Designing a nanobody against a Marinomonas LuxR-type protein

How can a binder cover a greasy patch while also satisfying the charged groups around it? That is the problem at this site on an HTH luxR-type domain-containing protein from Marinomonas, where methionine, leucine and alanine side chains lie among acidic and basic ones. Every structure here, like every gain, loss or tie, is computed rather than measured.

Target: MKKIHAIIIERGPLSPKEAAVLRYLCEGYLQKQIALKLFRSQSTVGKHIESISRKLDSHCAAEIVSMSVAMGLVKVEIREQTNTPIKALLIFLIINMLFIQTDGRRPPRPIRTVRISRTIRTQRES

Starting nanobody: DVQLQASGGGSVQAGGSLRLSCVASQNVSSFYFSGWYRQVPGSQRERVALITRFATFYAGSVEGRFTISRDNAKNSIYLQMNNLKPEDSAVYYCRAYLSGDYWGQGTQVTVSS

Predicted structure:
Amino acid sequence: MKKIHAIIIERGPLSPKEAAVLRYLCEGYLQKQIALKLFRSQSTVGKHIESISRKLDSHCAAEIVSMSVAMGLVKVEIREQTNTPIKALLIFLIINMLFIQTDGRRPPRPIRTVRISRTIRTQRES
Amino acid sequence: DVQLQASGGGSVQAGGSLRLSCVASQNVSSFYFSGWYRQVPGSQRERVALITRFATFYAGSVEGRFTISRDNAKNSIYLQMNNLKPEDSAVYYCRAYLSGDYWGQGTQVTVSS
């Protein structure tokens, strides 16, 4: 399962409340959904979006998102939500079985997670 | 506060080139965005080009002909205008946004056919 994740790198010209709204906009939520997540009225969220628009010289949600990324205020990435340990365990077991059959070579180190700005599903042990 | 000094305007024949310069009182790399806007008398000011940390943006009417850039060493933002057309004639303003919204004085660009 893949989900868009947004990280505020810095608030820049935005207030803390505006930055919170921006984060959800970048994750693809509509104004109504943002209001629910923040426990605020749609009108209050709308005023924040208008303020963000003026500060980022933007005229719609799409421009707000592209400007915020271009300005370095937010980083957007796709994350996988699966993370079932059984896949990692199966890979580890297969590798160990191969090493036993190939004259006792030691198994590879466990895969470690690598975080990047775009989510890549390759994990390597170190 | 930020002070912006625009220059480089003038008269040129259609098809010619001009380079506008905007010198800032602060390091131009600290701006969240900066750019150039233009205004013809009787019309609203329109965005021509913006430069941010990671991207540039252009109005459709100037894309491919104009190039925005910045020079951190000279604290300057430039607009290289090539293949100028009479409809590009306007007063050009530089803009910068940091803690607030700052504008330079206009510089006139006149393109004759």

Residues are numbered sequentially along each chain, without an antibody numbering scheme. Each candidate carries replacements in the nanobody and is compared with the parent sequence, the best design up to that point.

1. Q: Arg95 in CDR3 forms a salt bridge with target Asp57. How is predicted binding affected by Arg95Gln? A: Negatively, and by a large margin. No reliable pose emerges. Glutamine is shorter and uncharged, so losing the ion pair is the likely cause.

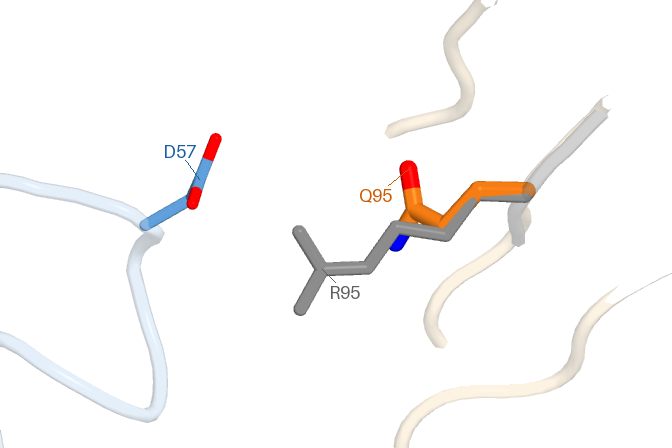
Arg95Gln overlaid on the parent's pose near target Asp57, with the old side chain gray, the new one orange and target residues blue. The close-ups each come from a single predicted structure, whose polar contacts are dashed; only those that persist from model to model count as bonds in the text.

2. Q: Arg53 in CDR2 pairs with target Glu10, rests against Met71 and makes a backbone hydrogen bond to Ala70. Should I prioritize Arg53His? A: No; predicted binding falls, and the pose becomes uncertain. Histidine, short and mostly neutral, probably cannot sustain the salt bridge.

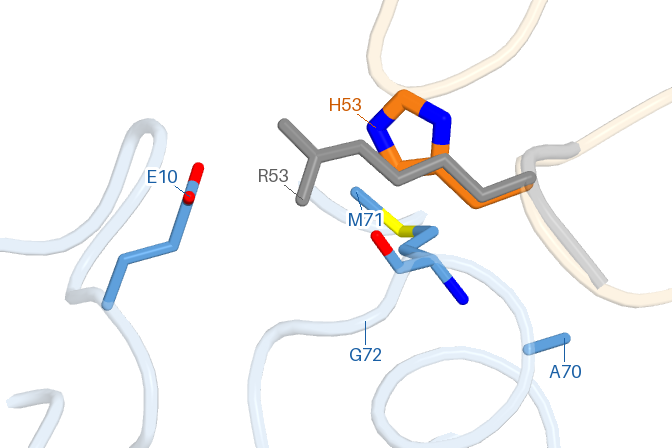
Arg53His overlaid on the parent's pose, with target Glu10, Ala70 and Met71.

3. Q: In CDR2, Phe54 lies against target Ala70 and Gly72, and Phe57 against Met67 and Ala70. Is it correct that Phe54Tyr + Phe57Trp outperforms the parent sequence? A: No; it is predicted to do far worse, with no dependable pose. The added hydroxyl or the larger ring may fit this nonpolar surface poorly, but their effects cannot be separated.

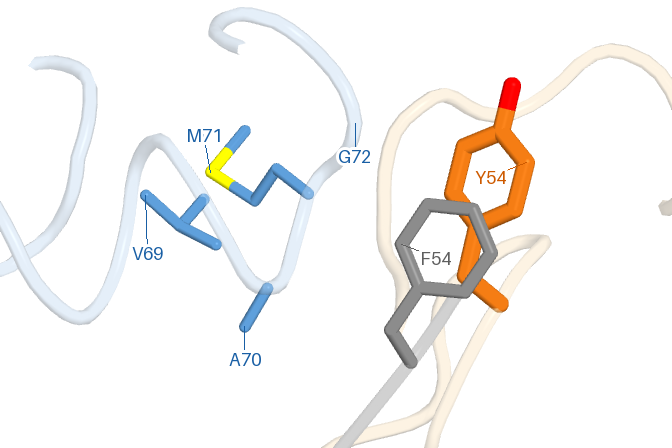
Phe54Tyr beside target Val69, Ala70, Met71 and Gly72.

4. Q: Tyr32 in CDR1 hydrogen-bonds to target Glu10 and covers Gly12, Pro13, Met71 and Leu73. Arg53 and Phe54 hold the target's Ala70 region, while Tyr97 in CDR3 meets its Pro13 and Lys55. Does Tyr32Asp + Arg53Thr + Phe54Tyr + Tyr97Leu improve or worsen binding? A: It greatly worsens predicted binding, leaving the pose unresolved. Removing a positive charge and adding a negative one near target Glu10 is a plausible cause among several.

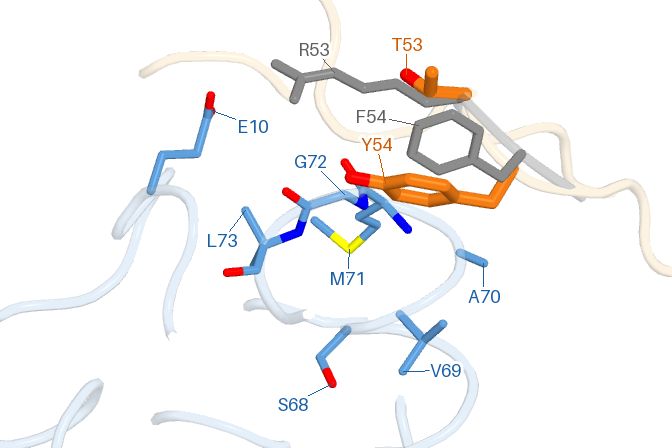
Phe54Tyr and Arg53Thr overlaid on the parent's pose, with target Glu10 and Ser68 through Leu73.

5. Q: Phe33 in CDR1 contacts target Leu56, Asp57, Met67 and Met71. Phe54 and Tyr97 sit as before, and Ser99 in CDR3 has no steady partner. How does Phe33Arg + Phe54Leu + Tyr97Trp + Ser99Asn compare with the parent sequence? A: It is expected to bind about equally. Arg33 and Trp97 hydrogen-bond to the target backbone at Leu56 and Lys55 respectively, and both touch Met71. Packing on target Met67 and Gly72 diminishes, so gains and losses may cancel.

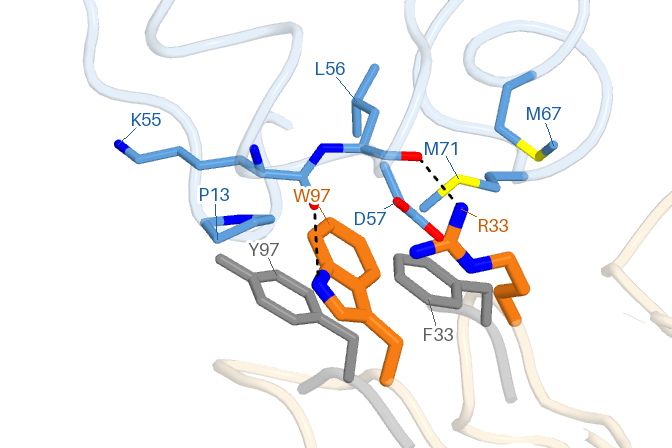
Phe33Arg and Tyr97Trp among target Pro13, Lys55, Leu56, Asp57, Met67 and Met71.

6. Q: Tyr97 leans on target Pro13 and Lys55. What does Tyr97Ile alone do to binding? A: It raises predicted binding, and this candidate becomes the parent sequence. Ile97 retains only target Pro13, while the binder's Tyr32 and Tyr37 gain packing on target Glu10 and Asp57 respectively. A smaller aliphatic side chain may let these neighbors settle closer.

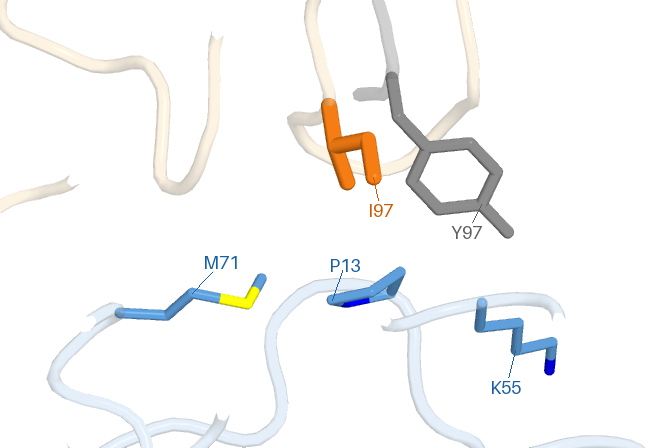
Tyr97Ile with target Pro13, Lys55 and Met71.

7. Q: Ser99 now grazes target Pro13. Does Ser99Arg deserve priority? A: Not particularly; predicted binding is essentially unchanged. Arginine only brushes target Gly12 and Pro13, apparently finding no partner for its charge.

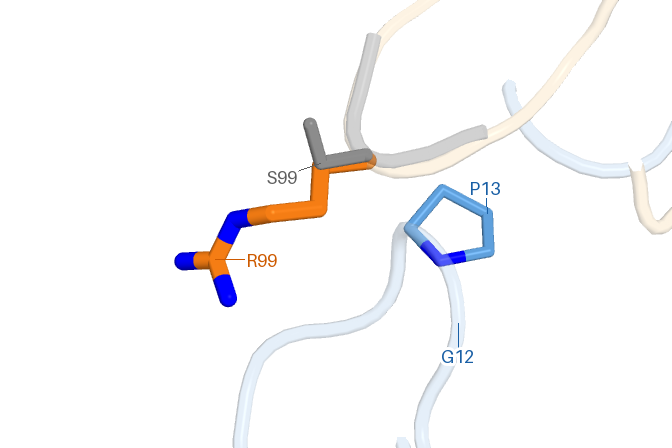
Ser99Arg near target Gly12 and Pro13.

8. Q: Ala59 in CDR2 makes no lasting target contact. Is it fair to say that Ala59Asn beats the parent sequence? A: No; the two are predicted to be on par. Asparagine makes no steady contact either, which probably explains the tie.

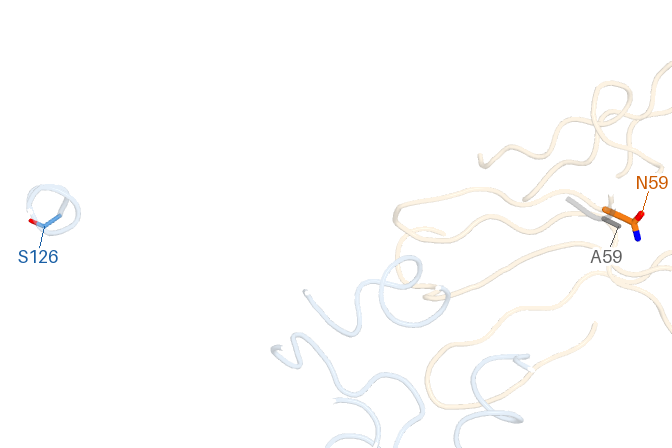
Ala59Asn with target Ser126.

9. Q: Tyr32 bonds to target Glu10 and covers Met71 and Leu73, and Ile97 rests on target Pro13. Leu50 in CDR2 skims target Met67, as Leu98 in CDR3 does Gly12 and Pro13. Does Tyr32Glu + Leu50Thr + Ile97Val + Leu98Val help or hurt? A: It hurts predicted binding badly, and no convincing pose is found. An acid at position 32 again accompanies a large loss, perhaps through repulsion from target Glu10, although the other replacements also shrink nonpolar side chains.

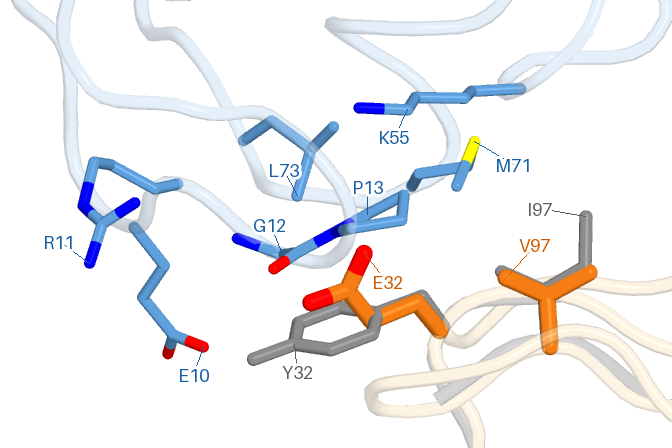
Tyr32Glu and Ile97Val overlaid on the parent's pose, with target Glu10, Pro13, Met71 and Leu73.

10. Q: Phe33 touches target Asp57, Met67 and Met71, and Phe54 touches target Ala70 and Gly72. How does Phe33Met + Phe54Leu bind relative to the parent sequence? A: More tightly, by prediction, so both replacements are carried forward. Met33 packs only on target Met71, and Leu54 keeps its packing and backbone bond with target Ala70. Flexible side chains may fit more comfortably than rings, but the reduced contacts do not explain the gain, and neither replacement is isolated.

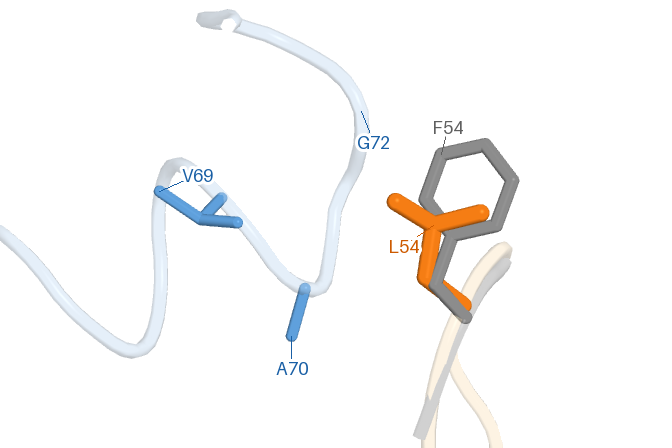
Phe54Leu beside target Val69, Ala70 and Gly72.

11. Q: Ile97 sits against target Pro13. How does Ile97Leu affect binding? A: Hardly at all, in the prediction, so isoleucine stays. Leucine reaches target Met71 as well as Pro13, but the two isomers seem to serve equally well.

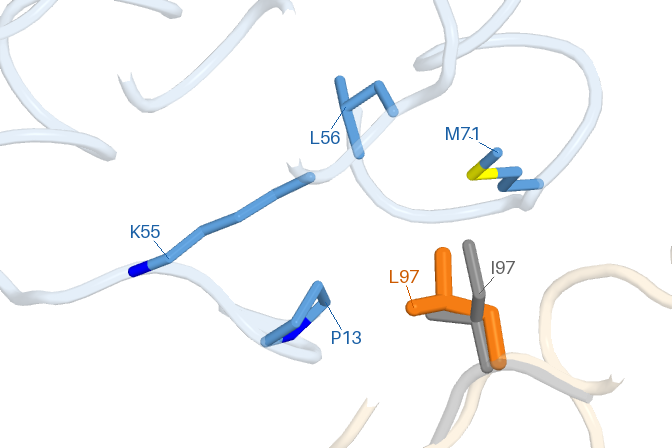
Ile97Leu with target Pro13, Lys55, Leu56 and Met71.

12. Q: Ser34 (CDR1), Thr56 (CDR2) and Asp101 (CDR3) have no steady target contacts, and Ser99 brushes target Gly12 and Pro13. Should I prioritize Ser34Ala + Thr56Ile + Ser99Arg + Asp101Gly? A: Yes; predicted binding rises, and this becomes the parent sequence. The replaced positions gain no contacts, but Ile97 now also reaches target Leu56 and Met71, while framework Arg47 loses its salt bridge to target Asp57. The benefit may be indirect, through loop shape or a more positive charge near an acidic site. No single replacement can be credited, and Ser99Arg alone is neutral in candidate 7.

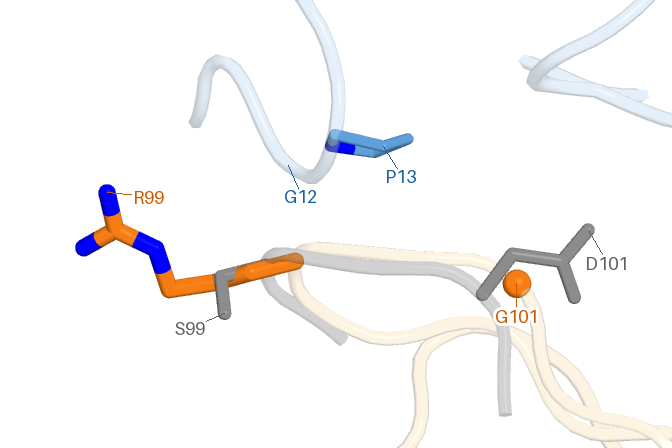
Ser99Arg and Asp101Gly with target Gly12 and Pro13.

13. Q: Met33 packs against target Met71. Is it correct that Met33Ile outperforms the parent sequence? A: No; it is predicted to fall far short. Ile33 adds contact with target Met67, yet the binder's Thr52 and Ile97 both lose target Met71. Unlike phenylalanine, arginine and methionine, isoleucine branches next to the backbone, which may disturb the surrounding packing.

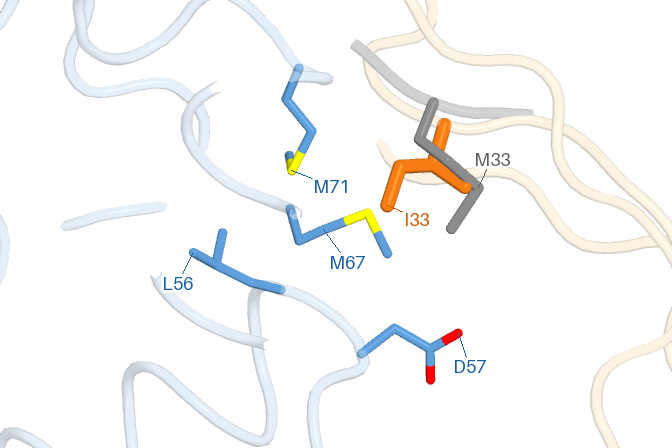
Met33Ile among target Leu56, Asp57, Met67 and Met71.

14. Q: Thr52 in CDR2 hydrogen-bonds to the backbone of target Ala70 and packs on Ala70 and Met71. Leu54 also meets target Ala70, while Arg53 and Arg95 pair with target Glu10 and Asp57. Does Thr52Gly + Arg53Leu + Leu54Gln + Arg95Lys improve or worsen binding? A: It sharply worsens predicted binding. The backbone bonds from positions 53 and 54 survive, but the threonine's hydrogen bond and both salt bridges disappear, with Lys95 only grazing target Asp57. These losses probably add up, and positive charge alone seems insufficient to hold that aspartate.

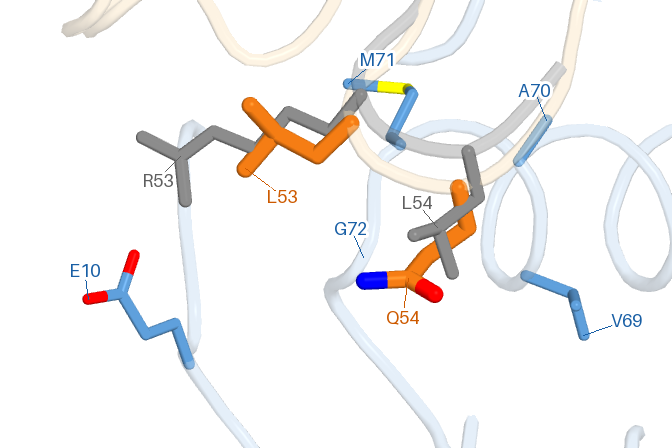
Leu54Gln and Arg53Leu with target Glu10 and Val69 through Gly72.

15. Q: Ser30 in CDR1 has no stable target contact. How does Ser30Thr compare with the parent sequence? A: It is expected to bind much the same. Threonine also stays clear of the target, so its extra methyl group presumably adds nothing.

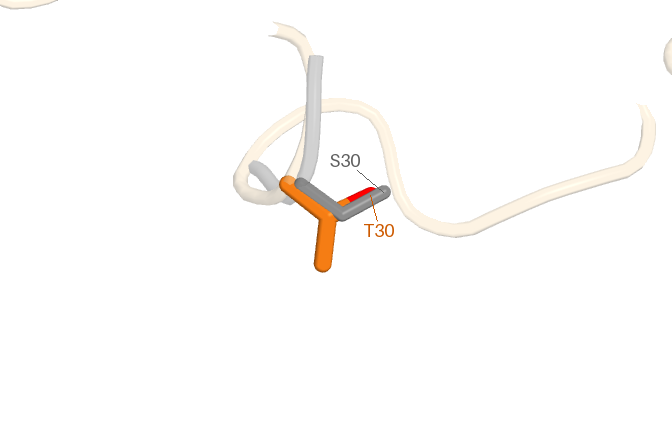
Ser30Thr, with no target residue near enough to be drawn.

16. Q: Thr52 holds target Ala70 and Met71, and Arg95 pairs with target Asp57. How is binding affected by Thr52Ser + Arg95Asn? A: Predicted binding drops steeply, and no pose can be trusted. As in candidate 1, a neutral amide cannot form the salt bridge. That may be enough to account for the loss, leaving serine's effect unknown.

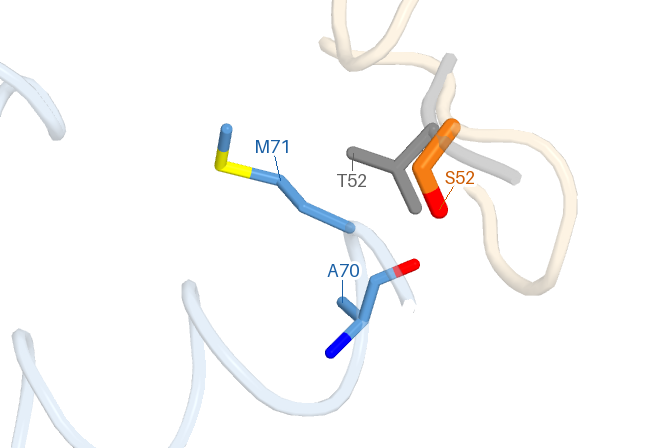
Thr52Ser overlaid on the parent's pose, with target Ala70 and Met71.

The best design overall is candidate 12, carrying Phe33Met + Ser34Ala + Phe54Leu + Thr56Ile + Tyr97Ile + Ser99Arg + Asp101Gly. It is predicted to bind far better than the starting nanobody, with a confidently modelled interface.

Final nanobody: DVQLQASGGGSVQAGGSLRLSCVASQNVSSFYMAGWYRQVPGSQRERVALITRLAIFYAGSVEGRFTISRDNAKNSIYLQMNNLKPEDSAVYYCRAILRGGYWGQGTQVTVSS

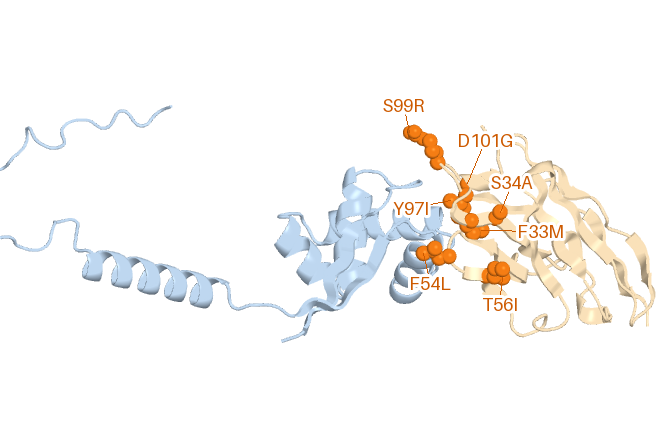
The whole final complex, with the target pale blue, the binder pale orange and side chains that differ from the start as orange spheres.

What does this target want? The predictions favor a nonpolar center flanked by two arginines: binder Arg53 for target Glu10, and binder Arg95 for target Asp57, which also takes hydrogen bonds from framework Tyr37 and Arg47. Binder Tyr32 supplies both a hydroxyl for target Glu10 and a ring for Met71 and Leu73. Target Ala70 takes hydrogen bonds from binder Thr52 and the backbone of positions 53 and 54.

For packing, the predictions favor medium-sized nonpolar side chains on the binder: methionine at 33, leucine at 54, and isoleucine or leucine at 97. They disfavor replacing Arg53 or Arg95 and putting isoleucine at 33. Acids at 32 and larger aromatics at 54 and 57 also look unfavorable, though these appear only in combinations. Throughout, additional contacts are no guarantee of better predicted binding.